# Designing a minibinder against a LytTR family regulator

A lone cysteine sits in the target strand that runs through this binding site, with a histidine, tyrosines and hydrophobic side chains nearby. The target is a LytTR family transcriptional regulator DNA-binding domain-containing protein from Brevibacillus, and the sequence may cover just one domain of it.

Target sequence: MYKHLCVRVGEGGTRYKVIDLNDVYMIKKVNATDKRILHFHTTDGEYATITDADIMLDAIRASYDNDDFVLSEKGILVNSRYIEGFDSKDRIIYFGNGERTTASLSKKKNIENKLDELRRGT

Starting binder, 93 residues: NDDDDAFNLIVLIRPIKKKDGGVKKLELNPIFIDPFESQEQVDEVLDKFEEVFKRILKEEEVDEEDSERVTEEALRELKRRLLRRLREYLRNQ

Predicted starting complex, target first:
């Protein structure tokens, strides 16, 4: 049930930060030229880590029992529990806190299928 | 500035329930992404996870006495695993 990521951050006086993955609504590779930067978008802020982003994303996907994180684009995992809406025409995912992201054409069905599962399972 | 060194660990934490709905223990499954290179790193991680375990047990509505015991047991197990990982790193140097 509980999944926590301990990351080393270079900001301020805190060298380590623990992120509750249940508070994360999106995980994103932000720098296409530096594969080592991964951003965690959480309910209490954004945190950047330096790691092998593909290894970290794979580890997060493998660690979830209920498959909450869904690929919306290459290098972007979206926590389906935080999706408040999906505009399928423009492929826009809304998180309800005013934030949004996109789904690629090839990943659109991942979002649709996951939302359909959540609606049926309620 | 060079403060952006990464050290990454995922800890899966599952409360194991008693028959009566209390918490017997926290089952831990750490997933190590970066190696531990020093005792200082181990100690810092343990400090951070003490807060995490107490918060989880509060969310599970565990009373303070059981929360202290379950936290101490979880920290002991996590420490054992972190130290094993550190020793493996040091042997490969």
């Amino acid at each position: 049930m509980y999944k926590h990521l301990c990351v080393r951050v270079g900001e301020g006086g805190t060298r380590y930060k623990v992120i509750d993955l249940n508070d994360v609504y999106m995980i994103k590779k932000v720098n296409a030229t530096d594969k080592r930067i991964l951003h965690f978008h959480t309910t209490d802020g954004e945190y950047a880590t330096i790691t092998d982003a593909d290894i970290m994303l794979d580890a997060i996907r493998a660690s979830y029992d209920n498959d909450d994180f869904v690929l919306s684009e290459k290098g972007i995992l979206v926590n389906s529990r935080y999706i408040e809406g999906f505009d399928s025409k423009d492929r826009i995912i809304y998180f309800g806190n005013g934030e949004r992201t996109t789904a690629s054409l090839s990943k659109k069905k991942n979002i649709e299928n996951k939302l359909d599962e959540l609606r049926r399972g309620t | 500035n060079d403060d952006d060194d990464a050290f990454n660990l995922i800890v899966l934490i599952r409360p194991i329930k008693k028959k009566d709905g209390g918490v017997k223990k926290l089952e831990l499954n750490p997933i190590f992404i970066d190696p531990f290179e020093s005792q200082e790193q181990v100690d810092e991680v343990l400090d951070k996870f003490e807060e995490v375990f107490k918060r989880i047990l509060k969310e599970e509505e565990v009373d303070e006495e059981d929360s202290e015991r379950v936290t101490e047991e979880a920290l002991r197990e996590l420490k054992r695993r972190l130290l094993r990982r550190l020793r493996e790193y040091l042997r490969n140097q």

All structures here, and all verdicts on whether an edit helps, harms or preserves binding, come from computation rather than measurement.

In the starting model, binder Leu9, Val11 and Ile13 form backbone hydrogen bonds with target Cys6, His4 and Tyr2, pairing strand with strand. The binder's first helix covers target Tyr2, His4, Cys6, Tyr16 and Val18, while its N-terminal loop reaches Arg8, Ile50 and Thr51. Each candidate is made from, and compared with, the best design so far, called the parent sequence. Edits always refer to the binder.

## 1. Phe7 to Glu

Changing Phe7 to Glu is predicted to be damaging. In the parent sequence, this loop residue rests against target Tyr16 and makes a backbone hydrogen bond with target Arg8. The candidate has no reliable pose, so its contacts are unknown. A charged carboxylate is plausibly a poor substitute for a ring beside tyrosine.

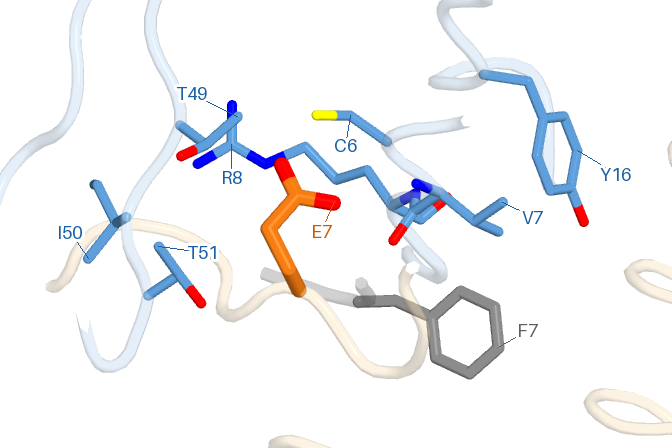
Binder Phe7 to Glu near target Arg8 and Tyr16, with the old side chain gray, the new one orange and target residues blue. The close-ups each come from a single predicted structure, whose polar contacts are dashed; only those that persist from model to model count as bonds in the text.

## 2. Asp5 to Ser and Glu60 to Leu

With Asp5 changed to Ser and Glu60 to Leu, the candidate underperforms in silico. Loop residue Asp5 only grazes target Arg8, whereas helical Glu60 lies against target Tyr2 and hydrogen-bonds to it. Leucine's side chain cannot make that bond, which may matter, but the placement is uncertain and neither edit is isolated.

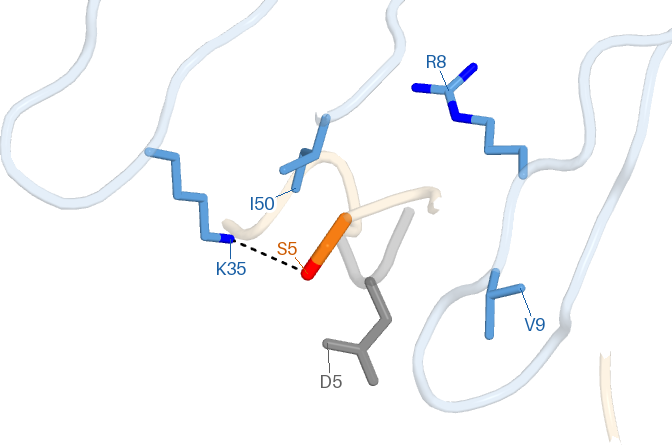
Binder Asp5 to Ser, with target Arg8, Val9, Lys35 and Ile50.

## 3. Phe49 to Gln

Phe49 to Gln is predicted to be tolerated. From the first helix, the phenyl ring covers target His4, Cys6 and Val18, which glutamine scarcely reaches. Other contacts loosen too, including binder Arg55's hydrogen bond to His4, while binder Asp34 gains one to target Thr51. The contacts do not readily explain so little change. The parent sequence stays.

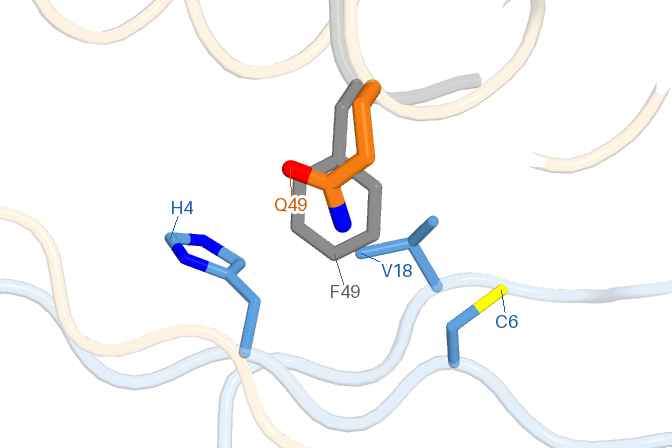
Binder Phe49 to Gln, with target His4, Cys6 and Val18.

## 4. Val11 to Ile

Predicted affinity holds steady when Val11 becomes Ile. Both residues make the same backbone hydrogen bond to target His4, and both are β-branched, a shape that suits strands. The extra carbon finds no new partner, although the N-terminal loop rearranges its contacts. Valine is kept.

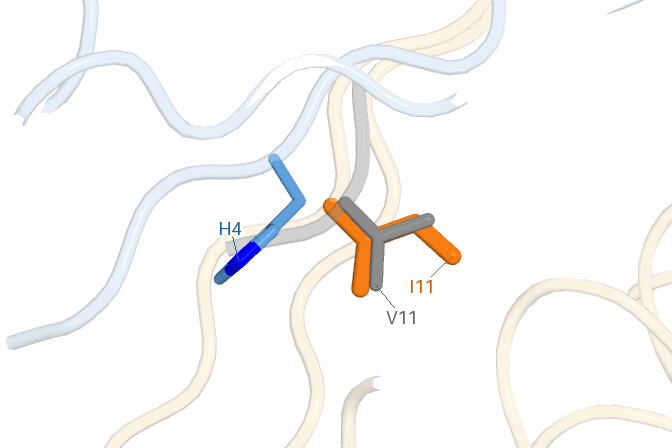
Binder Val11 to Ile beside target His4.

## 5. Phe7 to Trp

Phe7 to Trp comes out level in the prediction. The indole leans on target Tyr16 as the phenyl ring does, though the backbone bond to target Arg8 disappears. Set beside the glutamate result, this suggests that the position favors an aromatic or hydrophobic surface, with little to gain from a larger one. Phenylalanine remains.

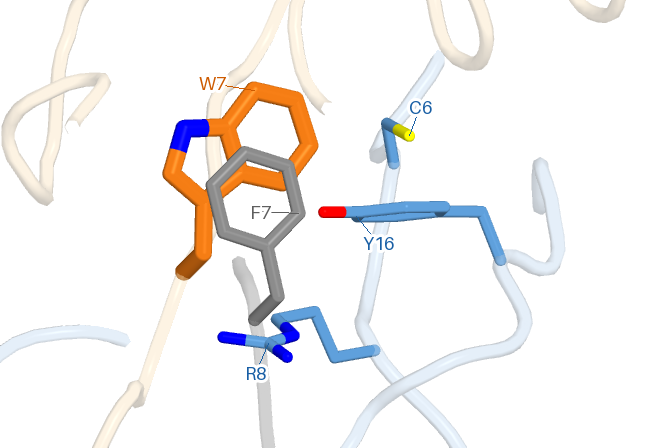
Binder Phe7 to Trp, with target Cys6, Arg8 and Tyr16.

## 6. Leu9 to Trp

Replacing Leu9 with Trp leaves predicted binding about the same. Leucine's backbone pairs with target Cys6, but tryptophan hardly meets that residue, and the binder shifts. Binder Val11 now bonds to the Cys6 backbone and binder Leu12 contacts target Leu5, while binder Asn8 loses target Thr51 and Met56. The strand seems to accommodate the bulk by sliding. The edit is not retained.

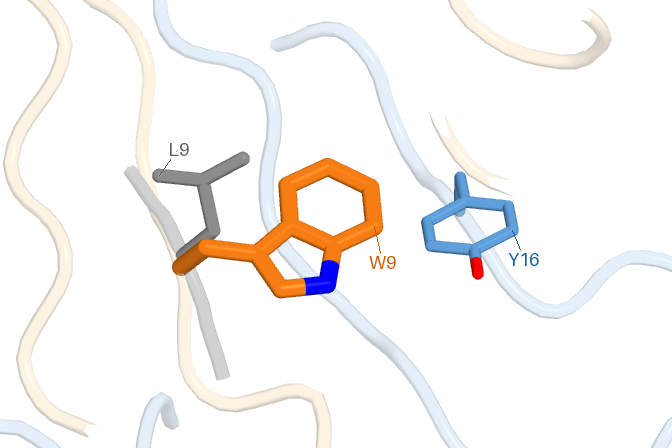
Binder Leu9 to Trp near target Tyr16, with the old binder overlaid on the new pose.

## 7. Leu9 to Tyr

When Leu9 becomes Tyr, predicted affinity falls. No dependable pose emerges, so the fate of the backbone bond to target Cys6 is unknown. Size alone is an unlikely cause, since the larger tryptophan is tolerated. Tyrosine's hydroxyl may be awkward to place here, but that is conjecture.

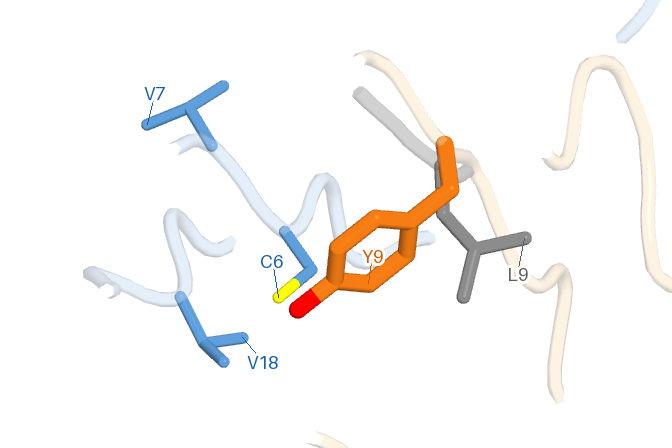
Binder Leu9 to Tyr, overlaid on the earlier design's pose, with target Cys6, Val7 and Val18.

## 8. Ala6 to Val

Ala6 to Val comes out ahead in the prediction. Alanine touches target Ile50 from the N-terminal loop, and valine keeps that contact while also reaching target Arg8. Its added methyl groups probably cover more nonpolar surface, enough to offset the lost hydrogen bonds from binder Phe7 to Arg8 and from binder Arg55 to target His4. Val6 joins the parent sequence.

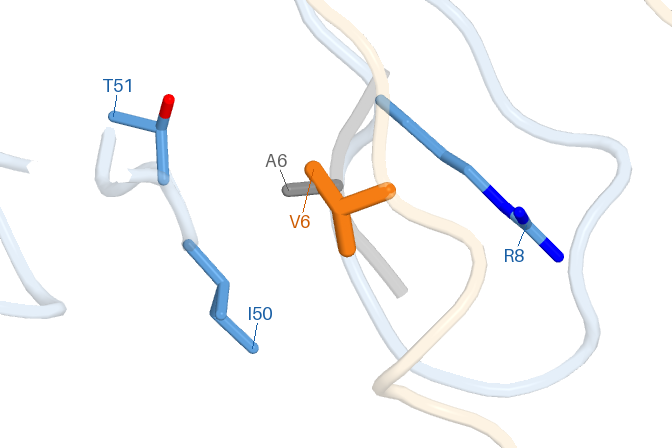
Binder Ala6 to Val, with target Arg8, Ile50 and Thr51.

## 9. Leu9 to Phe

The edit Leu9 to Phe performs on a par with the parent sequence in silico. Like leucine, phenylalanine sits against target Cys6 and bonds to its backbone. Binder Asn8 adds hydrogen bonds to target Thr49 and the Ile50 backbone, without evident benefit. The contrast with tyrosine supports suspicion of the hydroxyl, though the parent sequences differ. Leucine stays.

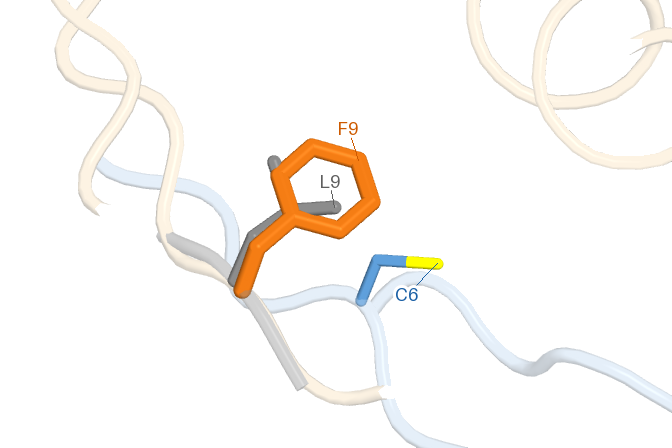
Binder Leu9 to Phe beside target Cys6.

## 10. Val45 to Ala and Arg55 to Thr

Together, Val45 to Ala and Arg55 to Thr come out behind in the prediction. Both lie in the first helix, where Val45 contacts target Cys6 and Arg55 now only brushes target His4. Shortening valine could leave a gap, and β-branched threonine could weaken the helix. Without a trustworthy pose or separate edits, the cause stays open.

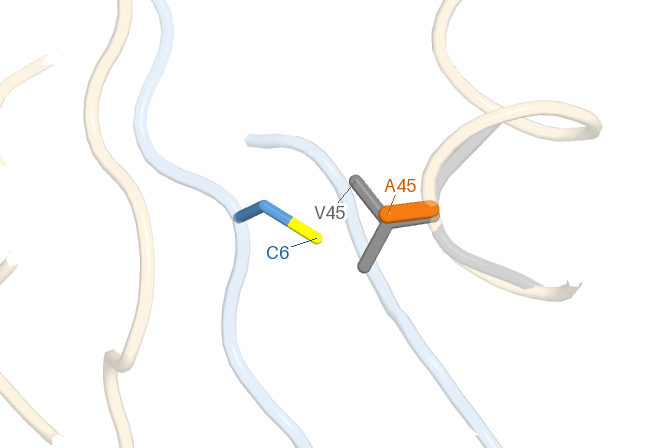
Binder Val45 to Ala beside target Cys6, overlaid on the earlier design's pose.

## 11. Asn8 to Ser

Predicted affinity rises sharply when Asn8 becomes Ser. Asparagine, just ahead of the binder's strand, hydrogen-bonds to target Thr51 and touches target Met56. Serine keeps the bond and gives up the Met56 contact, so added contacts cannot explain the gain. A smaller polar group may simply fit this spot with less strain. Ser8 is carried forward.

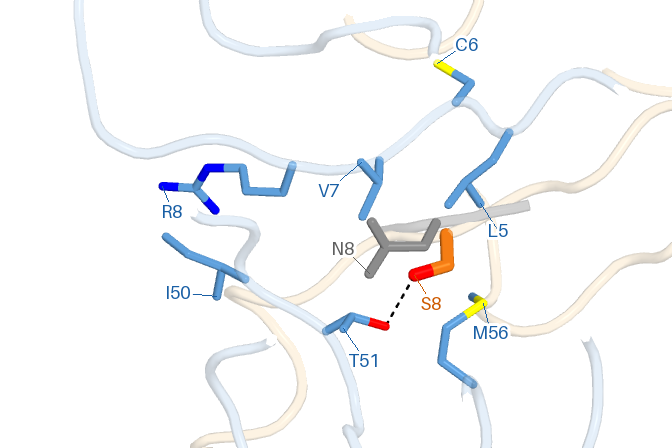
Binder Asn8 to Ser, with target residues including Val7, Thr51 and Met56.

## 12. Ser8 to Tyr and Ile56 to Leu

The candidate combining Ser8 to Tyr with Ile56 to Leu underperforms badly in silico. Tyrosine trades the hydrogen bond to target Thr51 for packing against target Leu5, Val7, Thr51 and Met56. In the helix, leucine keeps isoleucine's contacts with target Tyr2 and His4, although binder Glu60 no longer rests on Tyr2. Crowding at position 8 is the likelier cause, but the edits are not separated.

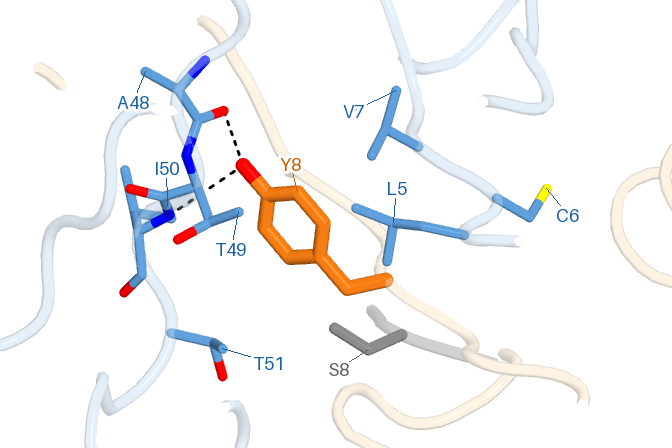
Binder Ser8 to Tyr, with target residues including Leu5, Val7 and Thr51.

## 13. Val6 to Glu and Ser8 to Ile

Pairing Val6 to Glu with Ser8 to Ile is predicted to be severely damaging. The binder moves: Glu6 leaves valine's place on target Ile50 and Thr51 for a salt bridge and backbone bond with target Arg8. Ile8 abandons Thr51, bonding to the backbone of target Cys6 and touching Cys6, Arg8 and Tyr16. Binder Phe7 loses Tyr16. Attractive new contacts apparently cannot make up for displacing the loop, whichever edit drives it.

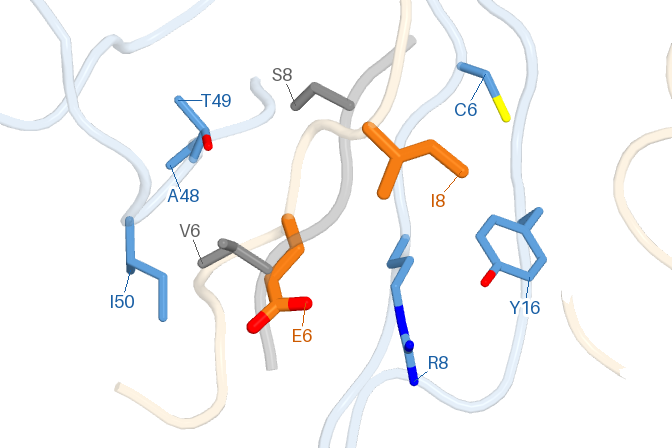
Binder Val6 to Glu and Ser8 to Ile near target Cys6, Arg8, Tyr16 and Ile50, with the old binder overlaid on the new pose.

## 14. Glu44 to Pro and Phe49 to Leu

Predicted affinity falls steeply with Glu44 to Pro and Phe49 to Leu. Proline still meets target Tyr16, but leucine loses the ring's contacts with target His4 and Cys6 and only skims Val18. The pose shifts, parting binder Val6 from target Ile50, breaking binder Ser8's bond to Thr51 and bringing binder Asp2 near the like-charged target Glu11. Proline lacks the backbone NH used in helical hydrogen bonding and is the stronger suspect, given that position 49 earlier accepts glutamine, but it is not tested alone.

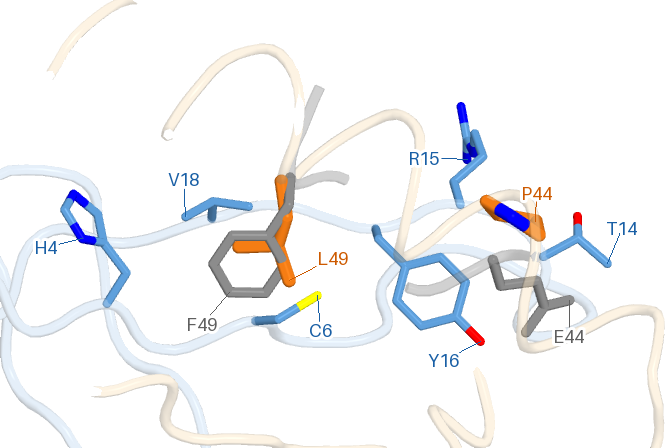
Binder Glu44 to Pro and Phe49 to Leu, with target residues including His4, Cys6, Tyr16 and Val18.

## 15. Asp3 to Ile and Glu59 to Asp

A candidate carrying Asp3 to Ile and Glu59 to Asp comes out behind in the prediction. In the N-terminal loop, a salt bridge to target Arg36 gives way to contact with target Ala48. In the helix, the shorter aspartate barely reaches target Tyr2, on which glutamate rests. Binder Ser8 also loses its bond to Thr51. Any of these losses could contribute.

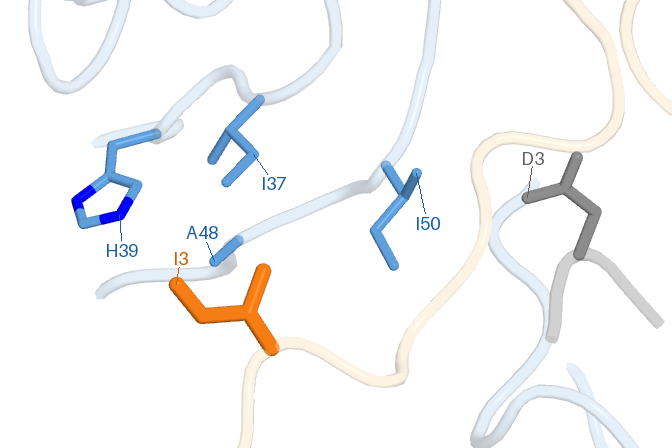
Binder Asp3 to Ile near target Ile37, His39, Ala48 and Ile50, with the old binder overlaid on the new pose.

## 16. Asp2 to Glu and Ser8 to Pro

Asp2 to Glu plus Ser8 to Pro falls far behind in the prediction. Asp2 has only a glancing contact with target Arg36, and glutamate makes no lasting one. Proline lies against target Thr51 and Met56 but cannot supply serine's hydrogen bond, and it constrains the backbone. It probably does most of the harm, although the paired edit prevents certainty.

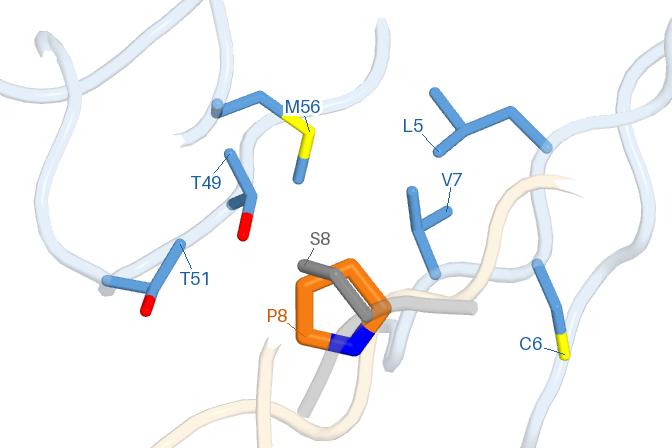
Binder Ser8 to Pro, with target residues including Val7, Thr51 and Met56.

## 17. Asp34 to Asn and Asp63 to Ser

With Asp34 to Asn and Asp63 to Ser, the candidate outperforms the parent sequence in silico. Neither loop aspartate has a stable target contact, nor does Ser63, but Asn34 hydrogen-bonds to target Thr51. A neutral amide may sit more comfortably than a carboxylate near target Asp52. Elsewhere, binder Asp5 gains a salt bridge with target Arg15, and binder Ile10 reaches target Leu21 and Ile60. Both edits are kept, with neither credited alone.

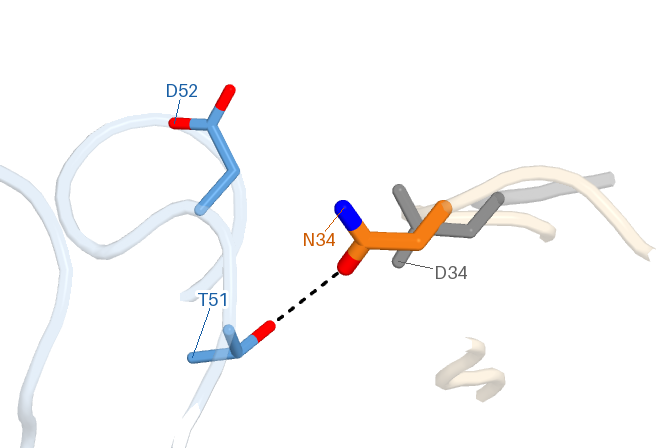
Binder Asp34 to Asn, with target Thr51 and Asp52.

## What this target wants

The best design carries Ala6 to Val, Asn8 to Ser, Asp34 to Asn and Asp63 to Ser. Its interface is modelled with confidence, and it far outperforms the starting binder in silico.

Final sequence: NDDDDVFSLIVLIRPIKKKDGGVKKLELNPIFINPFESQEQVDEVLDKFEEVFKRILKEEEVSEEDSERVTEEALRELKRRLLRRLREYLRNQ

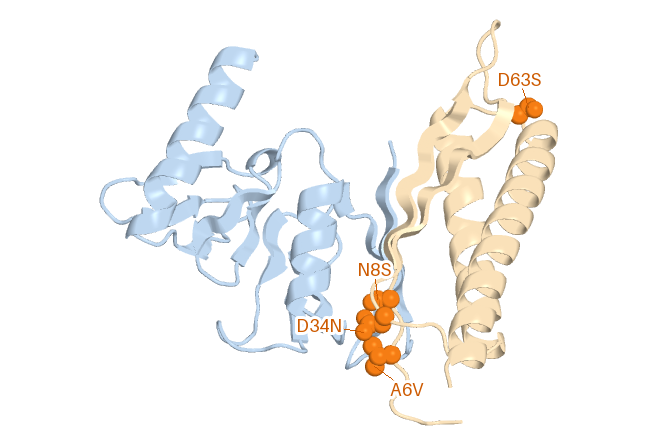
The final complex, with the target pale blue, the binder pale orange and side chains that differ from the start as orange spheres.

The predictions favor a binder strand whose positions 9, 11 and 13 pair with the backbone of target Cys6, His4 and Tyr2. Hydrophobic Ile10 and Ile33, neither of them varied, cover the helical patch around target Met56. Position 9 accepts leucine, phenylalanine or, with a shift, tryptophan, and position 11 accepts valine or isoleucine.

In the loops, the predictions favor valine at 6 against target Ile50, an aromatic ring at 7 against Tyr16, and above all a small hydrogen-bonding serine at 8 beside Thr51. Asn34 offers Thr51 another polar partner. On the helix, Phe49, Val52 and Ile56 cover the target's strand surface, though Phe49 is replaceable by glutamine, and Glu59 and Glu60 meet target Tyr2.

The predictions argue against glutamate at 7 and tyrosine at 9. More tentatively, because the evidence comes from paired edits, they disfavor bulky residues or proline at 8, glutamate at 6, proline at 44, and shortening or removing the glutamates beside target Tyr2.